User: The target is a carrier domain-containing protein from Actinomycetes: MTACSAQDIQNSCGISNMPNLTEFTELRARIADIWRDLFAEPDMRIEDSDNFFALGASSLLAMRMATAVAEQCGVPLTVLTVAENPTLAGLAEQVRELAAAEGAREVGEL
The starting antibody Fv, numbered sequentially along each chain, is: VH: QVQLQESGPGLVKPSETLSLTCTVSGFSAKDNGLHWVRQAPGKGLEWLGVIYLGDNRYYNTPFTSRLTISVDTSKNQFSLKLSSVTAADTAVYYCARAYVFYFSHWGQGTLVTVSS VL: EIVLTQSPDFQSVTPKEKVTITCRASQSDSVRLHWYQQKPDQSPKLLIKHASTLVSGIPSRFSGSGSGTDFTLTINSLEAEDAATYYCQQFHGSLITFGQGTKLEIK

This is the structural model for those sequences.
Amino acid sequence: MTACSAQDIQNSCGISNMPNLTEFTELRARIADIWRDLFAEPDMRIEDSDNFFALGASSLLAMRMATAVAEQCGVPLTVLTVAENPTLAGLAEQVRELAAAEGAREVGEL
Amino acid sequence: QVQLQESGPGLVKPSETLSLTCTVSGFSAKDNGLHWVRQAPGKGLEWLGVIYLGDNRYYNTPFTSRLTISVDTSKNQFSLKLSSVTAADTAVYYCARAYVFYFSHWGQGTLVTVSS
Amino acid sequence: EIVLTQSPDFQSVTPKEKVTITCRASQSDSVRLHWYQQKPDQSPKLLIKHASTLVSGIPSRFSGSGSGTDFTLTINSLEAEDAATYYCQQFHGSLITFGQGTKLEIK
């Protein structure tokens, strides 16, 4: 396994070299908070299967979501990635995969 | 100001296709999705389905074989087609914009009667 | 599929009195519930979102409560203009369902 450790997450982009339930749970919770903020619904309950576009999001809101997630989770997330992974759980998993890939690239390309 | 307006024939013969248009303003059909809901006379509200961005469509189970929801972004219009109609499809048809699991804006509704 | 059952189906009510309408869901863990008012020949109007959040512009005599399977819409000090049919609505698994409706009439 590569050296994508908790330290790699701390150092640059929130990247984890090993997926686990705690990391997924933290990413899921962070993405859900971003959704609540973007929709201005601080009390909204969001489930794993909820679809960002089914909540009524526009293309513009999707761009803002991708930007916020990329910034807060330190991953190269695009609007296309959001469009292809529109559920809370699907997006969280994609972010975890991107973070693992960034950690592996960072270790190998220093 | 967000506005939605349904239009189409008020009378449709049995076995034919019911066809309605929802013209929207105050938001762009290119950037937003839309729901259809109906209400038979004296009855409650029944959700039919939705189209989201990128032609993603979800239909209520009883309608999956007969319902088509589509969008024409150049005209800022959404469309409903319901094939093989019977008298049970007589209803007021609404288009509606959902926001965060609730319907924030509704059209005025249009009555469609299915009769010979 | 989540079935919403409202109670009562119909109620004749006196102005200025308190009215309570209930909505019961067939399942507890996924219900996110909203309330609508529909007057004759009009489209529905959102009153309460997320079970208890009053929508801007709706009179404060309306309130919502509940969680899990049991939800309540309350009208404190009913006014004549509140004669309408009221619907609860939920969203789960990309599907939407409505309760059967509760009709309120003024005595």

Model: Every structure and outcome here is a computed prediction, with nothing measured in a lab.

User: The first step is light-chain R32S. The arginine forms salt bridges with target E47 and D50 and hydrogen-bonds to the target's R45 backbone. Any binding penalty?

Model: Yes, a predicted penalty, so the start remains the working design. The variant cannot be placed reliably. Serine probably lacks the reach and charge this acidic patch favors.

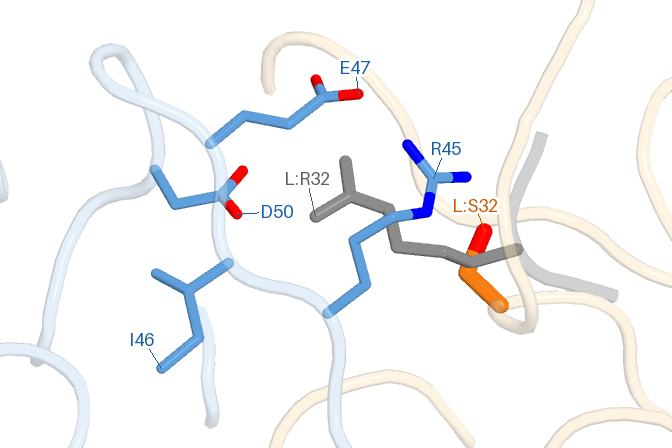
Light-chain R32S overlaid on the earlier pose near target R45, E47 and D50, with the old side chain gray, the new one orange and target residues blue. Here and below, any dashes link polar atoms that lie close in one sampled model; the text follows the consensus of the predictions, so the two can differ.

User: Heavy-chain D31 hydrogen-bonds to target S59. Is the D31S variant worse at binding than the working design?

Model: No, it is predicted to be about equivalent, and D31 stays. Serine touches target S59 without the hydrogen bonds, suggesting they add little.

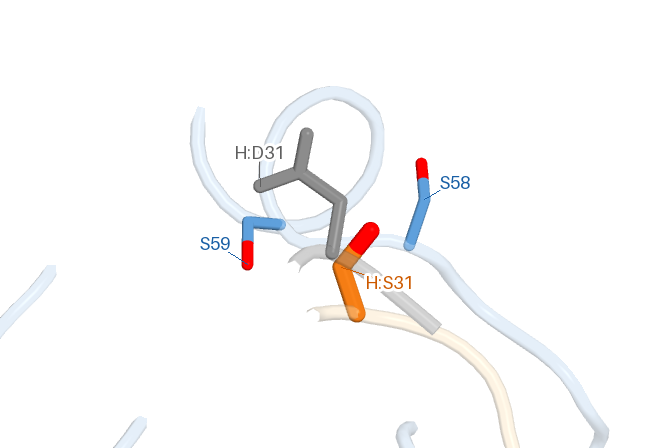
Heavy-chain D31S beside target S58 and S59.

User: Heavy-chain F101 rests against target M44, D50 and L55. What would you expect F101Y to do to binding?

Model: Probably strengthen it, so it enters the working design. Tyrosine contacts target L55, and heavy-chain Y102 gains packing against target E41. The hydroxyl may suit this partly polar site, though these contacts do not clearly explain the gain.

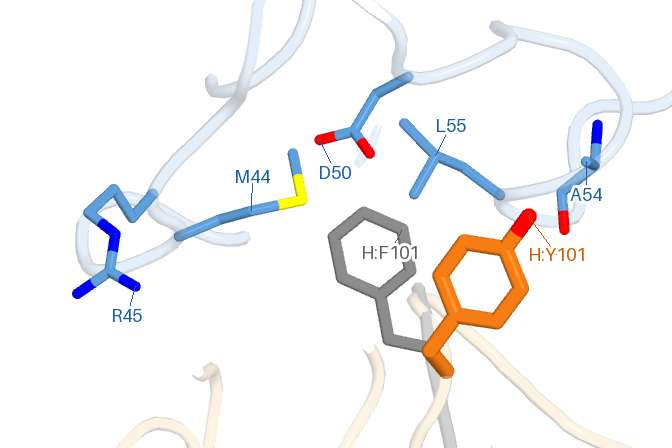
Heavy-chain F101Y among target M44, D50 and L55.

User: Heavy-chain D31, L53 and Y101 now touch target S58, F53 and L55, respectively. Is binding lost with D31S, L53T and Y101F together?

Model: Yes, predicted binding declines, and none is kept. Serine still meets target S58, threonine only grazes target F53, and phenylalanine resumes its former contacts. Undoing the favorable tyrosine edit likely costs something, and thinner hydrophobic packing may add to it.

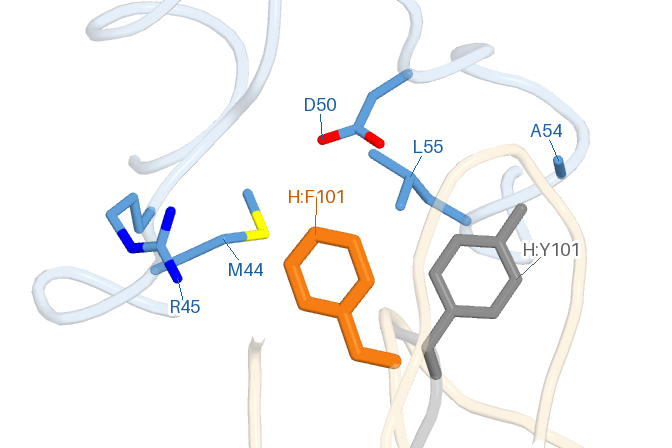
Heavy-chain Y101F among target M44, D50 and L55.

User: Light-chain V31 hydrogen-bonds through its backbone to target R45, and light-chain T53 bonds to target D43. Are V31L and T53N bad news for binding?

Model: Yes, bad news in the prediction, so both are dropped. Leucine has no stable target contact, and asparagine only brushes target D43. Light-chain R32 gains a salt bridge to target E47 but loses its bond to the target's R45 backbone, while light-chain H50 loses packing. The pair may unsettle neighboring loop residues.

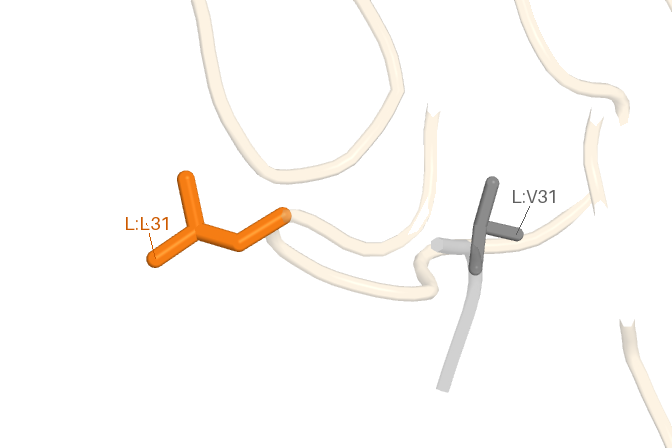
Light-chain V31L, with the old binder overlaid on the new pose and no target residue close enough to draw.

User: Heavy-chain Y101 touches target L55, heavy-chain Y102 hydrogen-bonds to target E41, and the light-chain V31 backbone bonds to target R45. Give me a call on Y101R, Y102A and V31N: keep, cut, or indifferent?

Model: Cut; predicted binding worsens sharply, and no dependable pose emerges. Removing two aromatic rings and putting a charge beside target L55 could be responsible, but no edit is isolated.

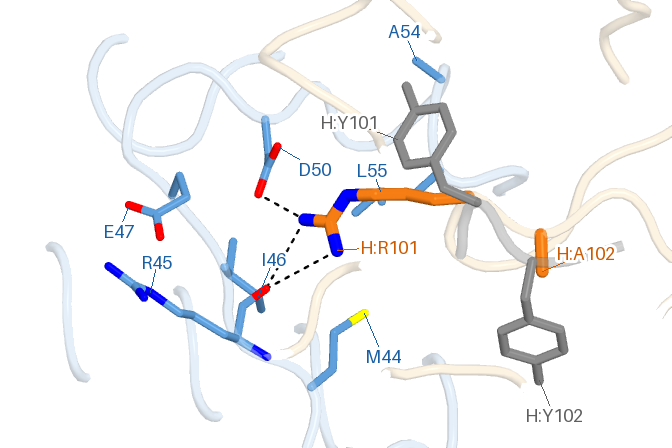
Heavy-chain Y101R and Y102A near target M44, D50 and L55.

User: Heavy-chain N32 grazes target G56, while light-chain S30 hydrogen-bonds to target E47. Any binding penalty from N32R with S30M?

Model: Yes, a penalty is predicted, so the working design stands. Arginine finds no lasting partner, and methionine offers only a backbone hydrogen bond to target R45. Losing the small polar contact with target E47 may contribute.

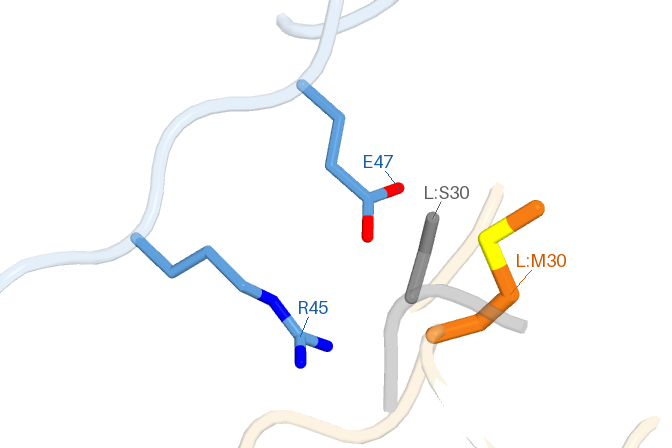
Light-chain S30M beside target R45 and E47.

User: Heavy-chain Y52 lies against target F53 and A54. Light-chain R32 pairs with target D50, and light-chain H50 hydrogen-bonds to target E41. Is a variant with Y52V, R32F and H50R worse at binding?

Model: Yes, it is computed to be far worse and is set aside. Its placement is too uncertain to read contacts. Losing the salt bridge is a plausible cause, as with light-chain R32S, though the other edits may share the blame.

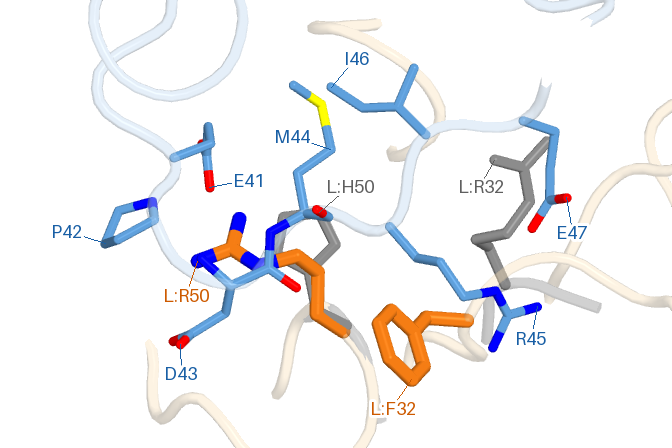
Light-chain R32F and H50R overlaid on the earlier pose near target E41, R45 and E47.

User: This step combines heavy-chain Y52L and A98V with light-chain S94V. Only the tyrosine has steady contacts, with target F53 and A54. What should happen to binding, if anything?

Model: It is expected to strengthen, and all three join the working design. Leucine preserves the tyrosine's contacts, heavy-chain V98 skims target A54, L55 and G56, and light-chain V94 packs against target N51 and A54. Light-chain F91 also gains contact with target A54. Better nonpolar coverage there may outweigh heavy-chain Y102 losing its hold on target E41, but the credit belongs to the group.

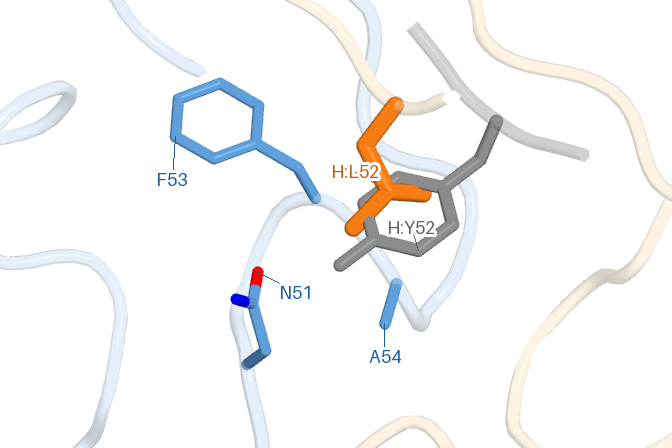
Heavy-chain Y52L beside target N51, F53 and A54.

User: Heavy-chain L53 sits against target F53 and S59. Is binding lost with L53V?

Model: No, predicted binding is roughly preserved, and leucine stays. Valine retains only target F53, which suggests that this hydrophobic contact matters more than the one with target S59.

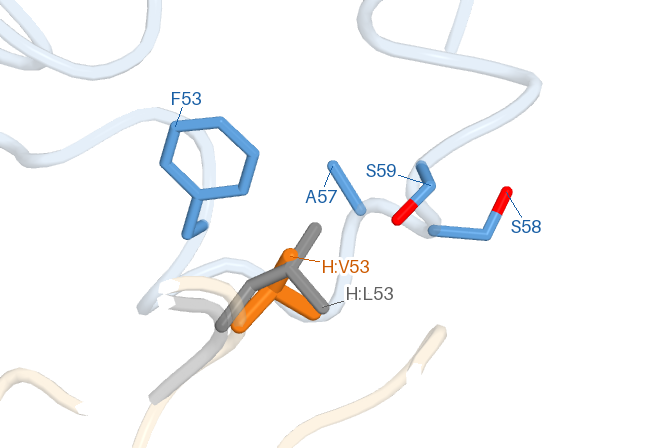
Heavy-chain L53V near target F53 and S59.

User: Heavy-chain Y101 now hydrogen-bonds to target D50 and the R45 backbone, besides packing. Heavy-chain V98 skims target A54 and L55, and light-chain F91 presses against both. Are V98Y, Y101M and F91I bad news?

Model: Neither good nor bad for predicted binding, so the working design is unchanged. The pose shifts. Methionine contacts target F39, M44 and L55, the new tyrosine meets target L55, and isoleucine keeps target A54. New backbone hydrogen bonds to target L55 and G56 may offset losses such as heavy-chain Y99 leaving target F39.

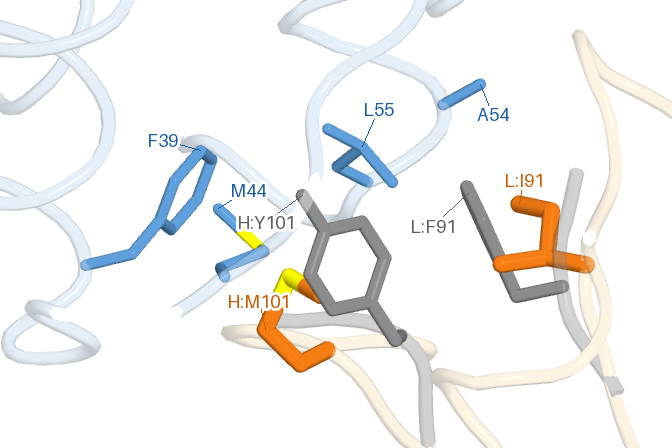
Heavy-chain Y101M and light-chain F91I near target F39, M44, A54 and L55, with the old binder overlaid on the new pose.

User: Light-chain S30 lightly touches target R45 and E47, while light-chain R32 bonds to target D50 and the R45 backbone. Keep, cut, or indifferent on S30E with R32W?

Model: Cut; modelled binding worsens. Tryptophan rests against target R45 but makes neither bond, and glutamate puts a negative charge beside target E47. Both probably match this acidic patch poorly.

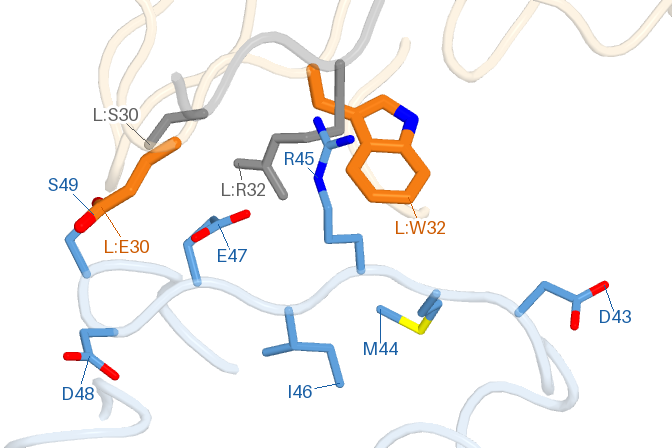
Light-chain R32W and S30E near target R45 and E47.

User: Heavy-chain L53 contacts target F53 and S59, and light-chain F91 contacts target A54 and L55. Any binding penalty from L53W with F91L?

Model: None; the prediction is a bonus, and both enter the working design. Tryptophan keeps the old contacts and reaches target V79, while leucine only brushes target A54. The larger ring's hydrophobic reach is a plausible reason, although neither edit is tested alone.

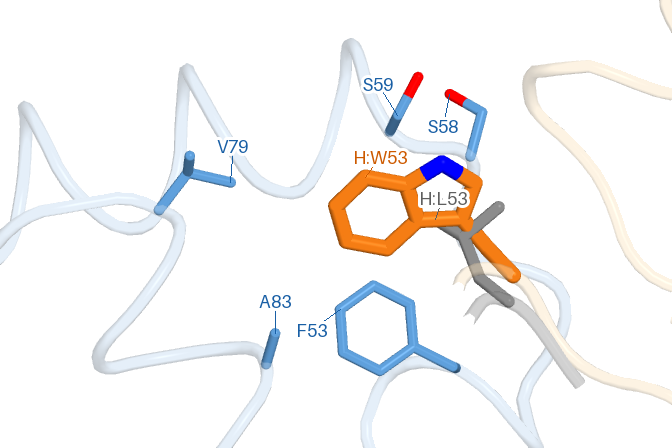
Heavy-chain L53W beside target F53, S59 and V79.

User: Heavy-chain Y99 packs against target F39 and hydrogen-bonds to its backbone. Light-chain H92 grazes target S49. Does a variant with Y99R and H92D bind worse than the working design?

Model: Yes, it is predicted to, so neither is adopted. Arginine leaves target F39 and scarcely reaches target L55, while aspartate remains marginal at target S49. The lost tyrosine contacts seem the likelier cause.

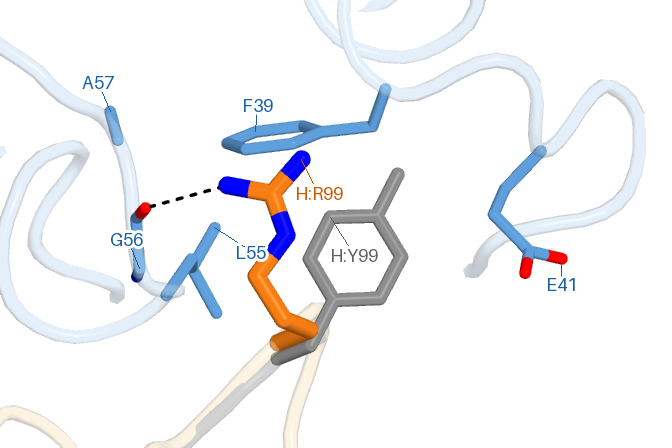
Heavy-chain Y99R near target F39 and L55.

User: Heavy-chain Y99 holds target F39, heavy-chain Y101 bonds to target R45 and D50, and light-chain S30 touches target E47. Is binding lost with Y99L, Y101W and S30N?

Model: Yes, predicted binding falls steeply, and the edits are discarded. Leucine only skims target L55 and G56. Tryptophan contacts target F39, M44, I46 and L55, with a backbone bond to the last, and asparagine hydrogen-bonds to target E47. These gains apparently cannot replace what the two tyrosines provide.

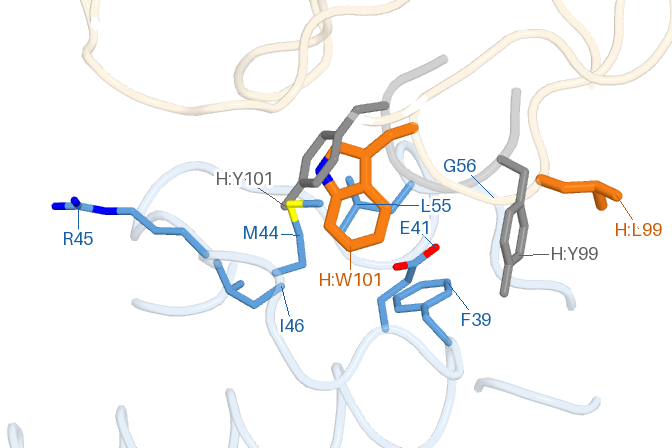
Heavy-chain Y101W and Y99L among target F39, M44, I46 and L55.

User: Which design ranks highest, and what does this target want?

Model: The best carries heavy-chain Y52L, L53W, A98V and F101Y with light-chain F91L and S94V. It has a confidently modelled interface and is predicted to bind far better than the start: VH: QVQLQESGPGLVKPSETLSLTCTVSGFSAKDNGLHWVRQAPGKGLEWLGVILWGDNRYYNTPFTSRLTISVDTSKNQFSLKLSSVTAADTAVYYCARVYVYYFSHWGQGTLVTVSS VL: EIVLTQSPDFQSVTPKEKVTITCRASQSDSVRLHWYQQKPDQSPKLLIKHASTLVSGIPSRFSGSGSGTDFTLTINSLEAEDAATYYCQQLHGVLITFGQGTKLEIK

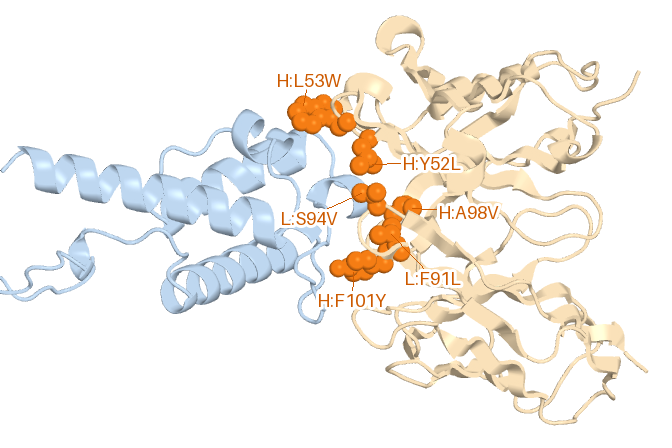
The final complex, with the target pale blue, the binder pale orange and side chains that differ from the start as orange spheres.

The predictions favor heavy-chain Y99, V100 and Y101 covering target F39, M44 and L55, combining packing with hydrogen bonds. Tyrosine beats phenylalanine at heavy-chain 101, although methionine is tolerated in one combination. They also favor nonpolar side chains around target F53, A54 and V79: heavy-chain L52 and W53 and light-chain V94, each adopted alongside other edits. The acidic patch at target E47 and D50 suits arginine at light-chain 32, with a small serine at 30.

The predictions argue against replacing light-chain R32. With less certainty, because those edits come in groups, they also disfavor losing heavy-chain Y99, putting arginine or tryptophan at heavy-chain 101, replacing light-chain V31, or adding negative charge beside target E47.